# Fitting a nanobody to the strands of a cupin domain

How does a binder grip a surface where oily side chains lie beside charged ones? Burying nonpolar groups pays only when the shapes match, and burying a polar group costs energy unless it finds a partner. That is the problem posed by this site on a bacterial cupin type-2 domain-containing protein, and the binder here is a nanobody. All structures and binding effects below are model predictions, and experiments might show something different.

Target sequence: MEPFIVTLEPATVKASKTSVHDGEEFIFVLEGEMEVILGNHTDVLYPGDSIYYDSNIPHRVQCHQDKMTRILAVLYTSNI

Starting nanobody: EVQLVESGGGLVQAGGSLRLSCVASGILLEDSVLAWYRQPPGNERDWVATIVEDETFYADSVKGRFTVSRDNAKNTLYLQMNSLEPEDTATYYCWDLLNDIWGQGTLVTVSS

Co-folded model of the target and the binder:
Amino acid sequence: MEPFIVTLEPATVKASKTSVHDGEEFIFVLEGEMEVILGNHTDVLYPGDSIYYDSNIPHRVQCHQDKMTRILAVLYTSNI
Amino acid sequence: EVQLVESGGGLVQAGGSLRLSCVASGILLEDSVLAWYRQPPGNERDWVATIVEDETFYADSVKGRFTVSRDNAKNTLYLQMNSLEPEDTATYYCWDLLNDIWGQGTLVTVSS
Repeated sequence: MEPFIVTLEPATVKASKTSVHDGEEFIFVLEGEMEVILGNHTDVLYPGDSIYYDSNIPHRVQCHQDKMTRILAVLYTSNI
Repeated sequence: EVQLVESGGGLVQAGGSLRLSCVASGILLEDSVLAWYRQPPGNERDWVATIVEDETFYADSVKGRFTVSRDNAKNTLYLQMNSLEPEDTATYYCWDLLNDIWGQGTLVTVSS
């Protein structure tokens, strides 16, 4: 596994797409406010908040209310 | 075995300064993501600061007063705390996010 710092900007919200893939994701919010869409649910996360989910659930992350957002993402892949 | 040990806590008057240390063994801190948390008496653990590589991030309540840093040669994480307030009274913990390892904490008491 490898950690990534990702910047979410208003321009990327317009281009963002729902993802589905094998594995799991951990996201920690460092700056700004992150909107996460998991299946039918939407939540807003603030700095210091984190979320962990199965990537097989349709998911999308984007900044909330045009606030530039920085997150730490850790992706776990499952290989059997 | 990965182990984190915090030190440097103590009693300090409001407006004072204190530097906390978190010494790691069994892992290189430069290869991980490190954070400081604090737990005020009778309350939940609160995020304070995170360092990822060379970038630092802070909770709004400590921004401008606290500075997180890492010394890779000493495998040590630091938290420099300035302009301390009674509300900063807490047990301070370091956290290795990638290995999910916590230290045992160091108590900081800020008197008015």

Residues are numbered sequentially along each chain, not by an antibody scheme. Each round edits the parent, meaning the best design so far, and edits are always in the binder.

At the start, framework Trp47 lies against target Phe28, Pro47 and Gly48, and Val33 in CDR1 meets target Leu72. CDR2 spans target Ile5, Leu30, Glu31 and Arg70, while CDR3 covers target Phe26, Phe28 and Leu72 and reaches the N-terminus.

## CDR3 and the target's N-terminus

What does Leu98Glu do in CDR3? Predicted affinity falls sharply. Leu98 rests against target Met1 and Pro3, but with glutamate the model cannot place the binder reliably. Neither of those side chains can pair with a carboxylate, so the charge probably gives up water for little return.

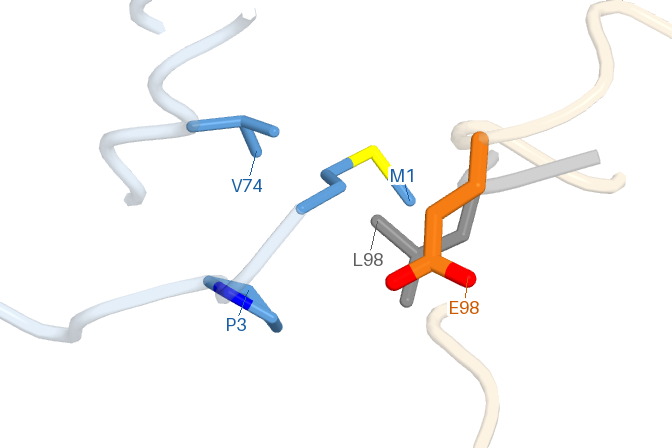
Leu98Glu beside target Met1, Pro3 and Val74, with the old side chain in gray, the new one in orange and target residues in blue. Only one of the repeated predictions is pictured each time, with dashes for its possible hydrogen bonds; the discussion ignores those that don't recur across predictions.

How does Leu98Ser fare at the same spot? It is strongly disfavored by the calculation. Leucine's contact with target Met1 and Pro3 again gives way to an uncertain placement. Serine is small and neutral, so charge cannot be the whole story, and the loss of nonpolar surface likely matters too.

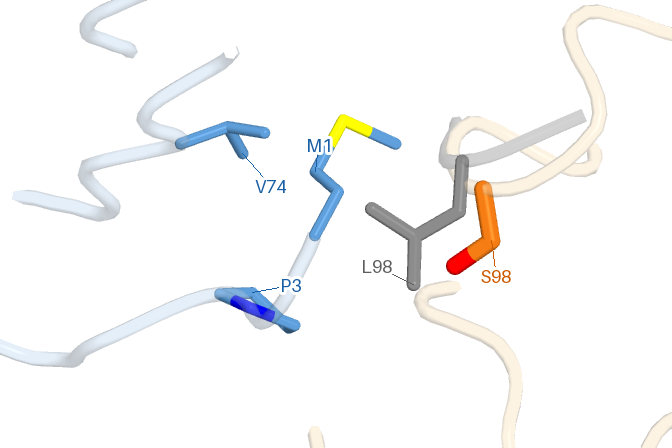
Leu98Ser with target Met1, Pro3 and Val74.

## CDR2, CDR3 and the strand face

What follows from Glu55Gln + Phe57Ala + Leu97Val, spread across CDR2 and CDR3? The variant is much less likely to bind, by the model. In the parent, Glu55 forms a salt bridge with target Arg70, Phe57 covers target Leu30 and Glu31, and Leu97 meets target Phe26, Phe28 and Leu72. With the charge removed and both hydrophobic side chains shortened, no dependable binding mode remains. The blame cannot be divided among the edits.

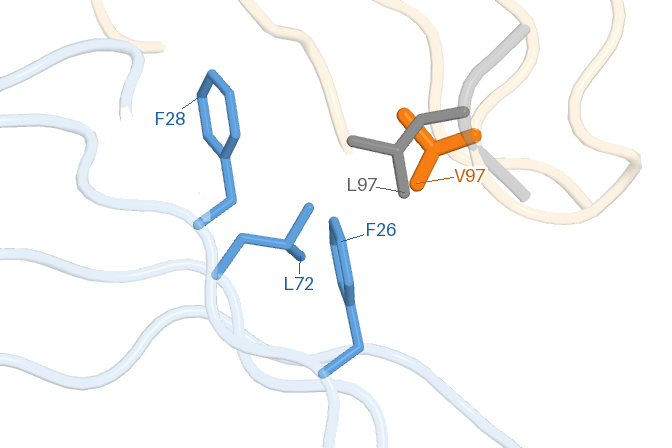
Leu97Val with target Phe26, Phe28 and Leu72.

Where does Thr50Leu, in CDR2, leave the design? Predicted affinity rises, and this variant becomes the parent. Threonine touches target Leu30, whereas leucine reaches both Leu30 and Phe28. Trading a hydroxyl for a longer hydrocarbon plausibly fills this oily patch better. CDR3 adjusts as well: Leu98 gains target Val74, and Leu97 lets go of target Phe28.

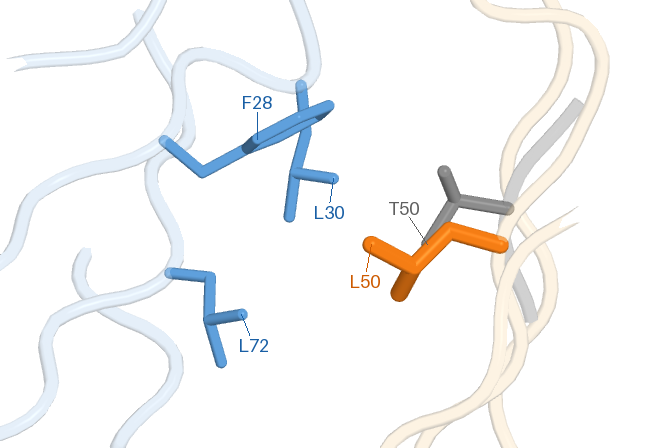
Thr50Leu with target Phe28, Leu30 and Leu72.

Does Leu98Ile, a swap between isomers, make a difference? It is predicted to be deleterious. In this parent Leu98 lies on target Pro3 and Val74, while isoleucine lies on Met1 and Pro3. The two are about equally hydrophobic, so shape is the likely cause: isoleucine branches closer to the backbone and misses target Val74.

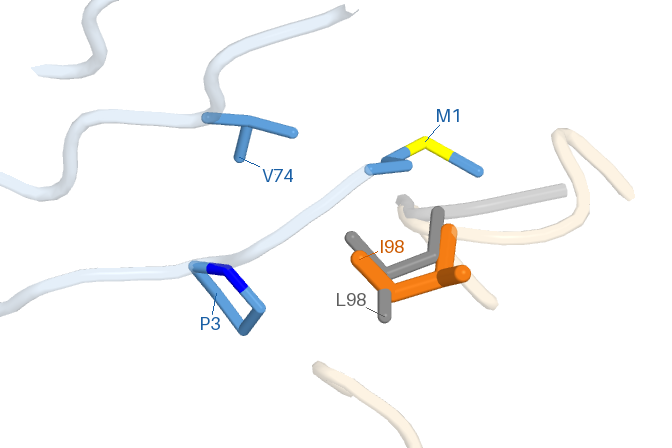
Leu98Ile with target Met1, Pro3 and Val74.

And Leu97Arg, one position earlier in CDR3? The calculation disfavors it heavily. Leu97 sits against target Phe26 and Leu72. Arginine keeps Phe26 but exchanges Leu72 for target Tyr52, and the whole binder shifts.

Binder Tyr37 now hydrogen-bonds to the backbone of target Gly48. Leu50 moves from target Leu30 to Leu72, Val52 moves from target Ile5 to Pro3, and Val33 loses target Pro3. A long, charged side chain seems to suit this nonpolar spot poorly, and the new contacts do not compensate.

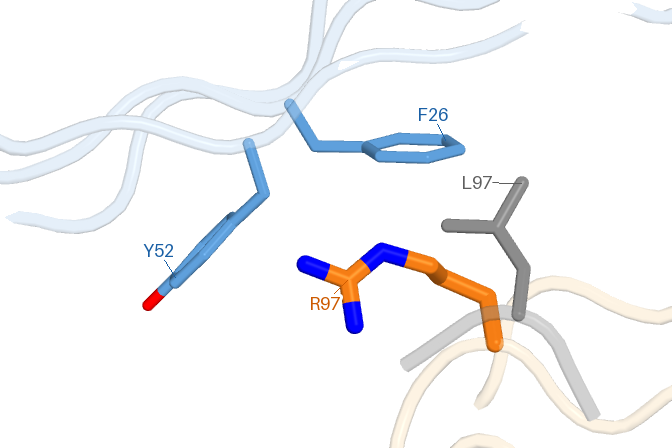
Leu97Arg with target Phe26 and Tyr52, the old binder laid onto the new pose.

What happens with Leu50Val in CDR2? Predicted affinity drops steeply. Valine touches target Phe28 and Leu30 just as leucine does, so the contacts alone do not explain the drop. One possibility is that valine, short and branched near the backbone like the original threonine, fills the space less snugly.

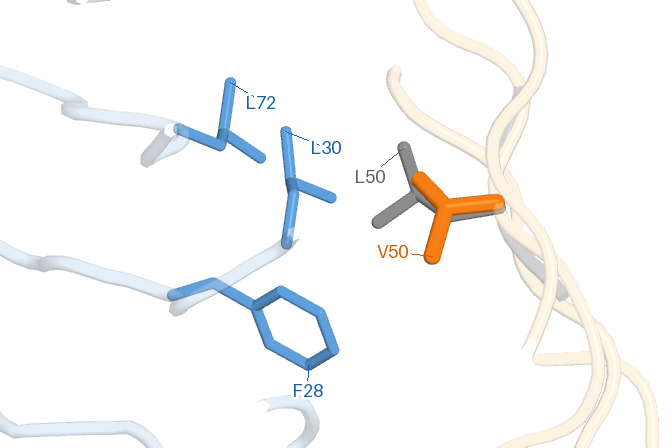
Leu50Val with target Phe28, Leu30 and Leu72.

## The CDR3 loop near target Pro3

What is the effect of Leu98Gly, which removes the side chain altogether? The design is less likely to bind, by the model. Where leucine covers target Pro3 and Val74, glycine only grazes target Met1. The lost packing is the simplest explanation, and a more flexible loop may add to the cost.

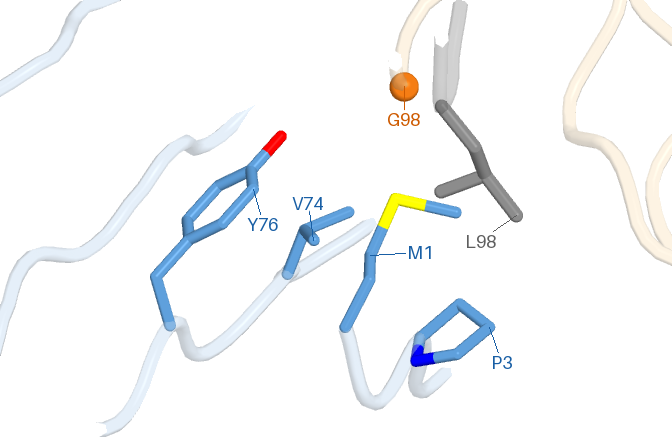
Leu98Gly with target Met1, Pro3, Val74 and Tyr76.

How about Leu98Trp, at the other extreme of size? This edit is disfavored by the calculation. Tryptophan lies on target Met1 and Pro3 without leucine's contact to Val74, and binder Val33 loses its hold on target Pro3. The broad, rigid ring apparently cannot sit where leucine does, and it may nudge its neighbors.

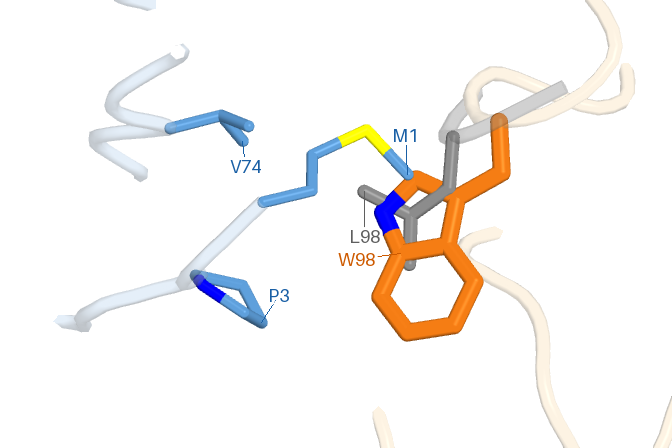
Leu98Trp with target Met1, Pro3 and Val74.

## CDR2 from target Ile5 to Arg70

What comes of Phe57Val in CDR2? It is predicted to be severely deleterious. In this parent the Phe57 ring spreads over target Ile5, Leu30, Glu31 and Arg70, and with valine the model finds no convincing way to dock the binder. Even charged residues have hydrocarbon stems that a ring can lie against, and valine is probably too small to span them.

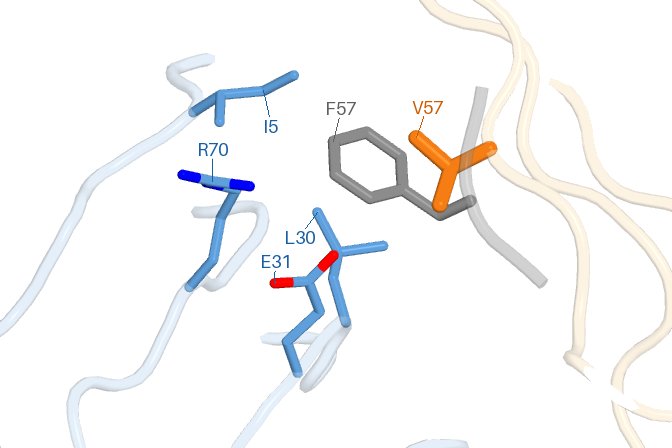
Phe57Val with target Ile5, Leu30, Glu31 and Arg70.

How does the model judge Leu50Arg + Glu55Ser + Phe57Lys, all in CDR2? Predicted affinity falls a long way. The parent has Leu50 on target Phe28 and Leu30, Glu55 paired with target Arg70, and Phe57 over the patch around Leu30 and Glu31. The variant has no trustworthy placement. Positive charges over nonpolar surface and near Arg70, together with the missing salt bridge, could account for this, though no single edit is isolated.

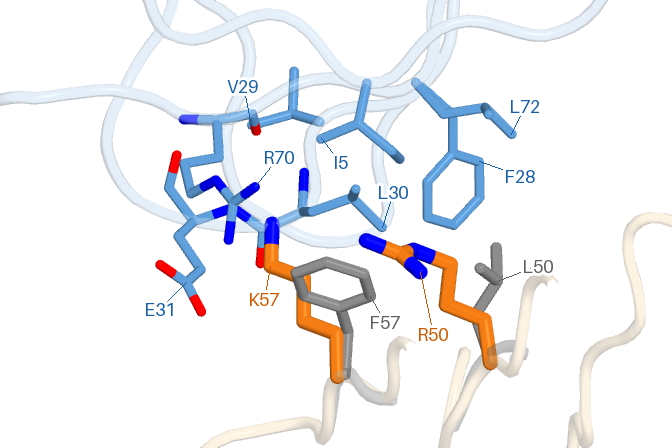
Phe57Lys and Leu50Arg with target Ile5, Phe28, Val29, Leu30, Glu31, Arg70 and Leu72, the variant laid onto the earlier design's pose.

What does Val52Tyr do, in the same loop? It is favored by the calculation and joins Leu50 in the new parent. Valine reaches only target Ile5, while tyrosine extends over target Pro3, Ile5 and Leu72. The ring seems to fill available space between the N-terminal loop and the strands. Later models of this design also show a hydrogen bond from binder Tyr52 to the backbone of target Pro3.

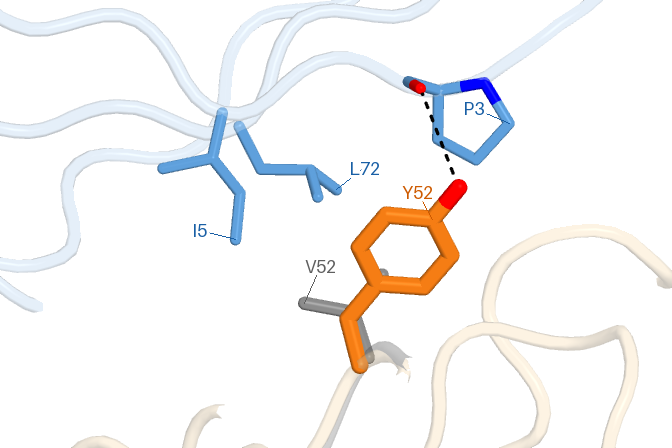
Val52Tyr with target Pro3, Ile5 and Leu72.

## The base of CDR3 and the edges of the interface

What is the result of Trp95Val, at the base of CDR3? The binder becomes far less likely to bind, by the model. Trp95 only brushes target Phe26 and Phe28 in this parent, and valine makes no lasting contact. The damage spreads, however: Val33 loses target Pro3 and Leu97 loses target Leu72. This suggests that the tryptophan braces the residues that do the packing.

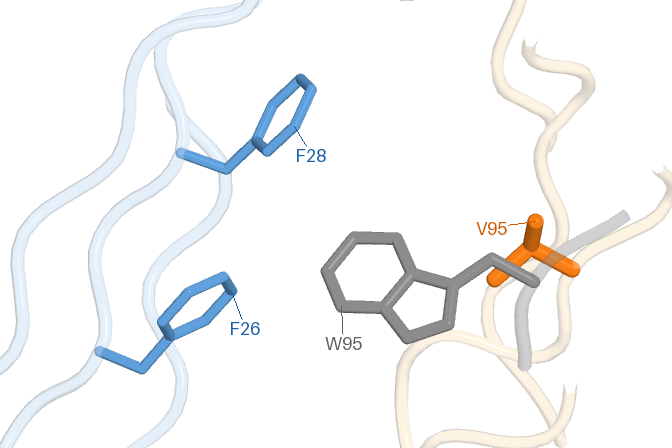
Trp95Val with target Phe26 and Phe28.

What about Asp31Thr + Ser32Ala in CDR1, combined with Glu53Gln in CDR2? Together they are predicted to be beneficial, and all three pass into the parent. None of these positions holds a steady contact with the target before or after, so contacts do not explain the gain. Removing two negative charges might ease repulsion from an acidic target, or the loops might settle differently. No one edit can take the credit.

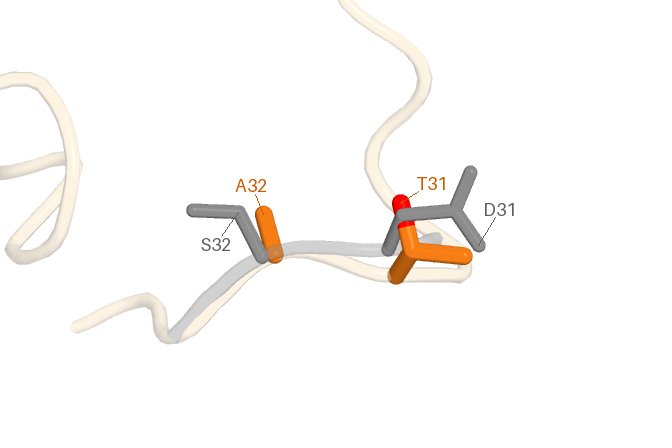
Asp31Thr and Ser32Ala, with no target residue close enough to be drawn.

## Side chains over target Leu30 and Leu72

How does Val33Asp + Glu55Asp + Phe57Leu turn out, across CDR1 and CDR2? The calculation strongly disfavors the combination. In the parent, Val33 rests on target Pro3 and Leu72, Glu55 touches target Ile5 while pairing with Arg70, and Phe57 covers target Ile5, Leu30, Glu31 and Arg70. The variant's position on the target cannot be predicted with confidence. A charge on an oily patch, a shorter reach toward Arg70 and the lost ring are all possible causes.

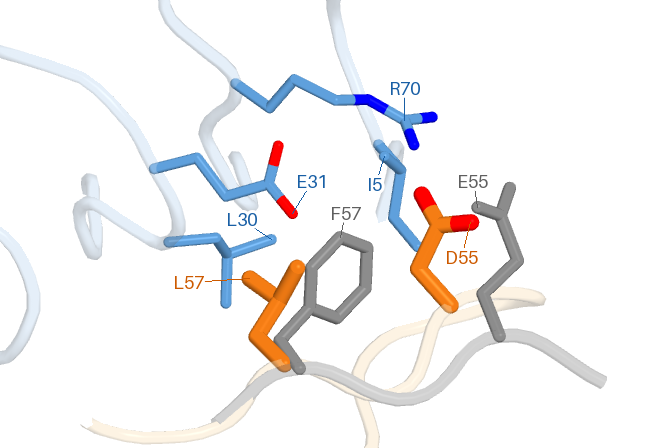
Phe57Leu and Glu55Asp with target Ile5, Leu30, Glu31 and Arg70, the variant laid onto the earlier design's pose.

What does the model make of Leu50Asn in CDR2? Predicted affinity plunges. Leucine's packing against target Phe28 and Leu30 is replaced by an unresolved binding mode. Asparagine has roughly leucine's outline, but those side chains offer its amide no hydrogen-bond partner. Taken with threonine and valine, this suggests that position 50 needs both reach and nonpolar character.

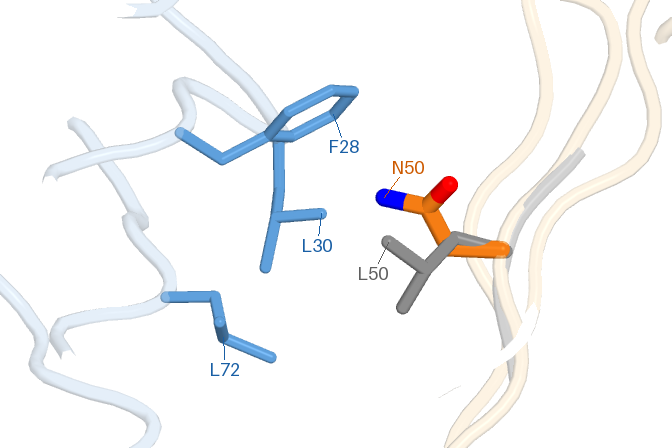
Leu50Asn with target Phe28, Leu30 and Leu72, the variant laid onto the earlier design's pose.

## CDR2 and CDR3 around target Pro3

How does Leu98Phe compare with the parent? It is predicted to be deleterious. Leu98 now touches target Met1, Pro3 and Val74, but phenylalanine keeps only Pro3, and neighboring Leu97 loses target Leu72. As with tryptophan, a flat ring appears to fit less well than leucine's forked tip.

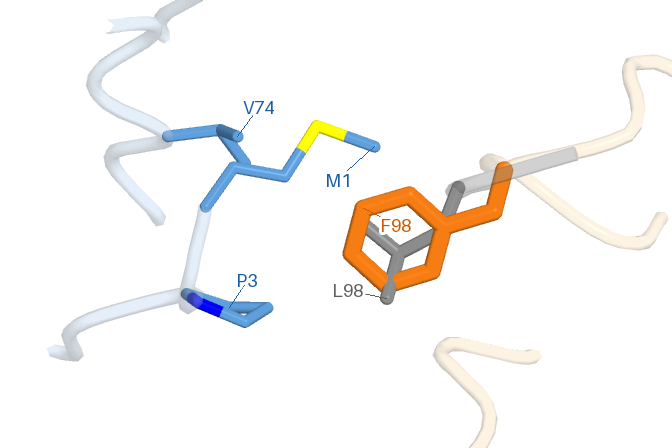
Leu98Phe with target Met1, Pro3 and Val74.

What do Tyr52Phe + Phe57Ala + Leu98Ala do together, in CDR2 and CDR3? The variant is less likely to bind, by the model. Phe52 keeps target Pro3 and Ile5 but lacks tyrosine's hydrogen bond and its contact with Leu72. Ala57 retains only target Leu30, and Ala98 only target Met1.

In partial exchange, Thr56 gains a backbone hydrogen bond to target Arg70, and Leu97 trades target Leu72 for Met1 and Val74. Thinner packing probably outweighs these gains, though each edit's share is unknown. The binder still docks here, so losing the ring at 57 does not always unseat it.

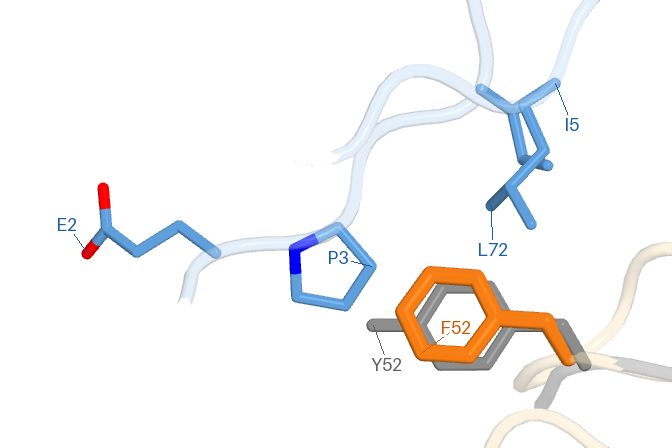
Tyr52Phe with target Glu2, Pro3, Ile5 and Leu72.

And what of Tyr52Ser, which puts the hydroxyl on a short side chain? Predicted affinity falls. Tyrosine covers target Pro3, Ile5 and Leu72 and bonds to the Pro3 backbone, whereas serine makes only glancing contact with Ile5 and Leu72. Glu55 also loses target Ile5. The ring probably serves both to pack and to carry the hydroxyl within reach of the backbone.

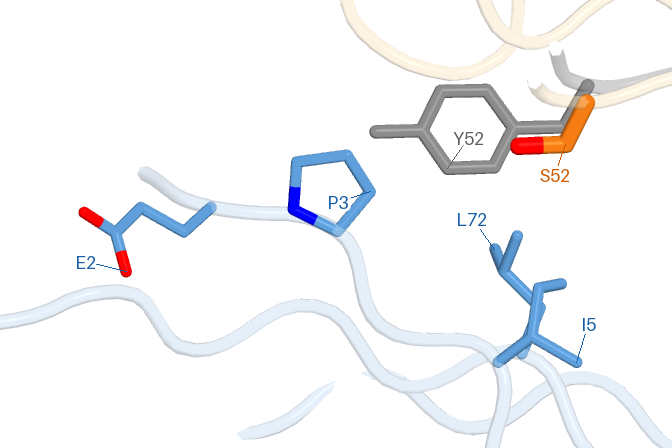
Tyr52Ser with target Glu2, Pro3, Ile5 and Leu72.

## What the target asks of a binder

The best design carries Asp31Thr + Ser32Ala + Thr50Leu + Val52Tyr + Glu53Gln. It is far more likely to bind than the starting nanobody, by the model, although its interface is predicted with only moderate confidence.

Final nanobody: EVQLVESGGGLVQAGGSLRLSCVASGILLETAVLAWYRQPPGNERDWVALIYQDETFYADSVKGRFTVSRDNAKNTLYLQMNSLEPEDTATYYCWDLLNDIWGQGTLVTVSS

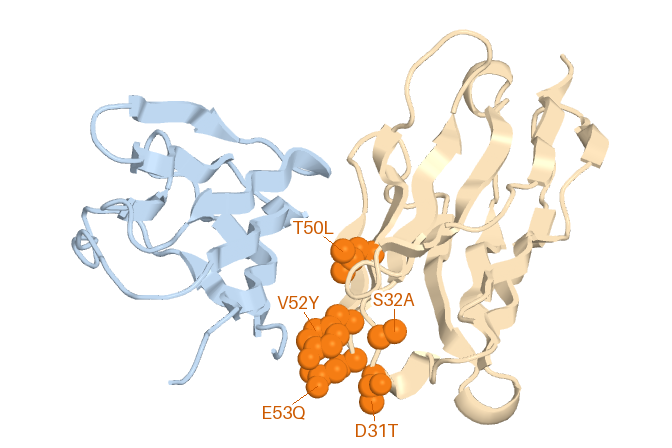
The whole final complex, with the target in pale blue, the binder in pale orange and the side chains that differ from the start as orange spheres.

The predictions favor a closely fitted nonpolar surface with polar contacts at its margins. They prefer leucine at binder position 50, on target Phe28 and Leu30, at 97, on target Phe26 and Leu72, and at 98, on target Met1, Pro3 and Val74. They favor tyrosine at 52, over target Pro3, Ile5 and Leu72, phenylalanine at 57, across target Ile5, Leu30, Glu31 and Arg70, and tryptophan at 95 as a likely brace.

Val33 and the Glu55 salt bridge to target Arg70 look worth keeping, but they change only alongside other edits, and Trp47 is never varied. The trio of Thr31, Ala32 and Gln53 is favored as a group, for reasons that remain unclear.

What the predictions warn against is charge or polarity on the oily patches, and shorter side chains at 50, 52, 57 and 95. At 98, even another hydrophobic residue is disfavored, whether it is a ring or leucine's own isomer.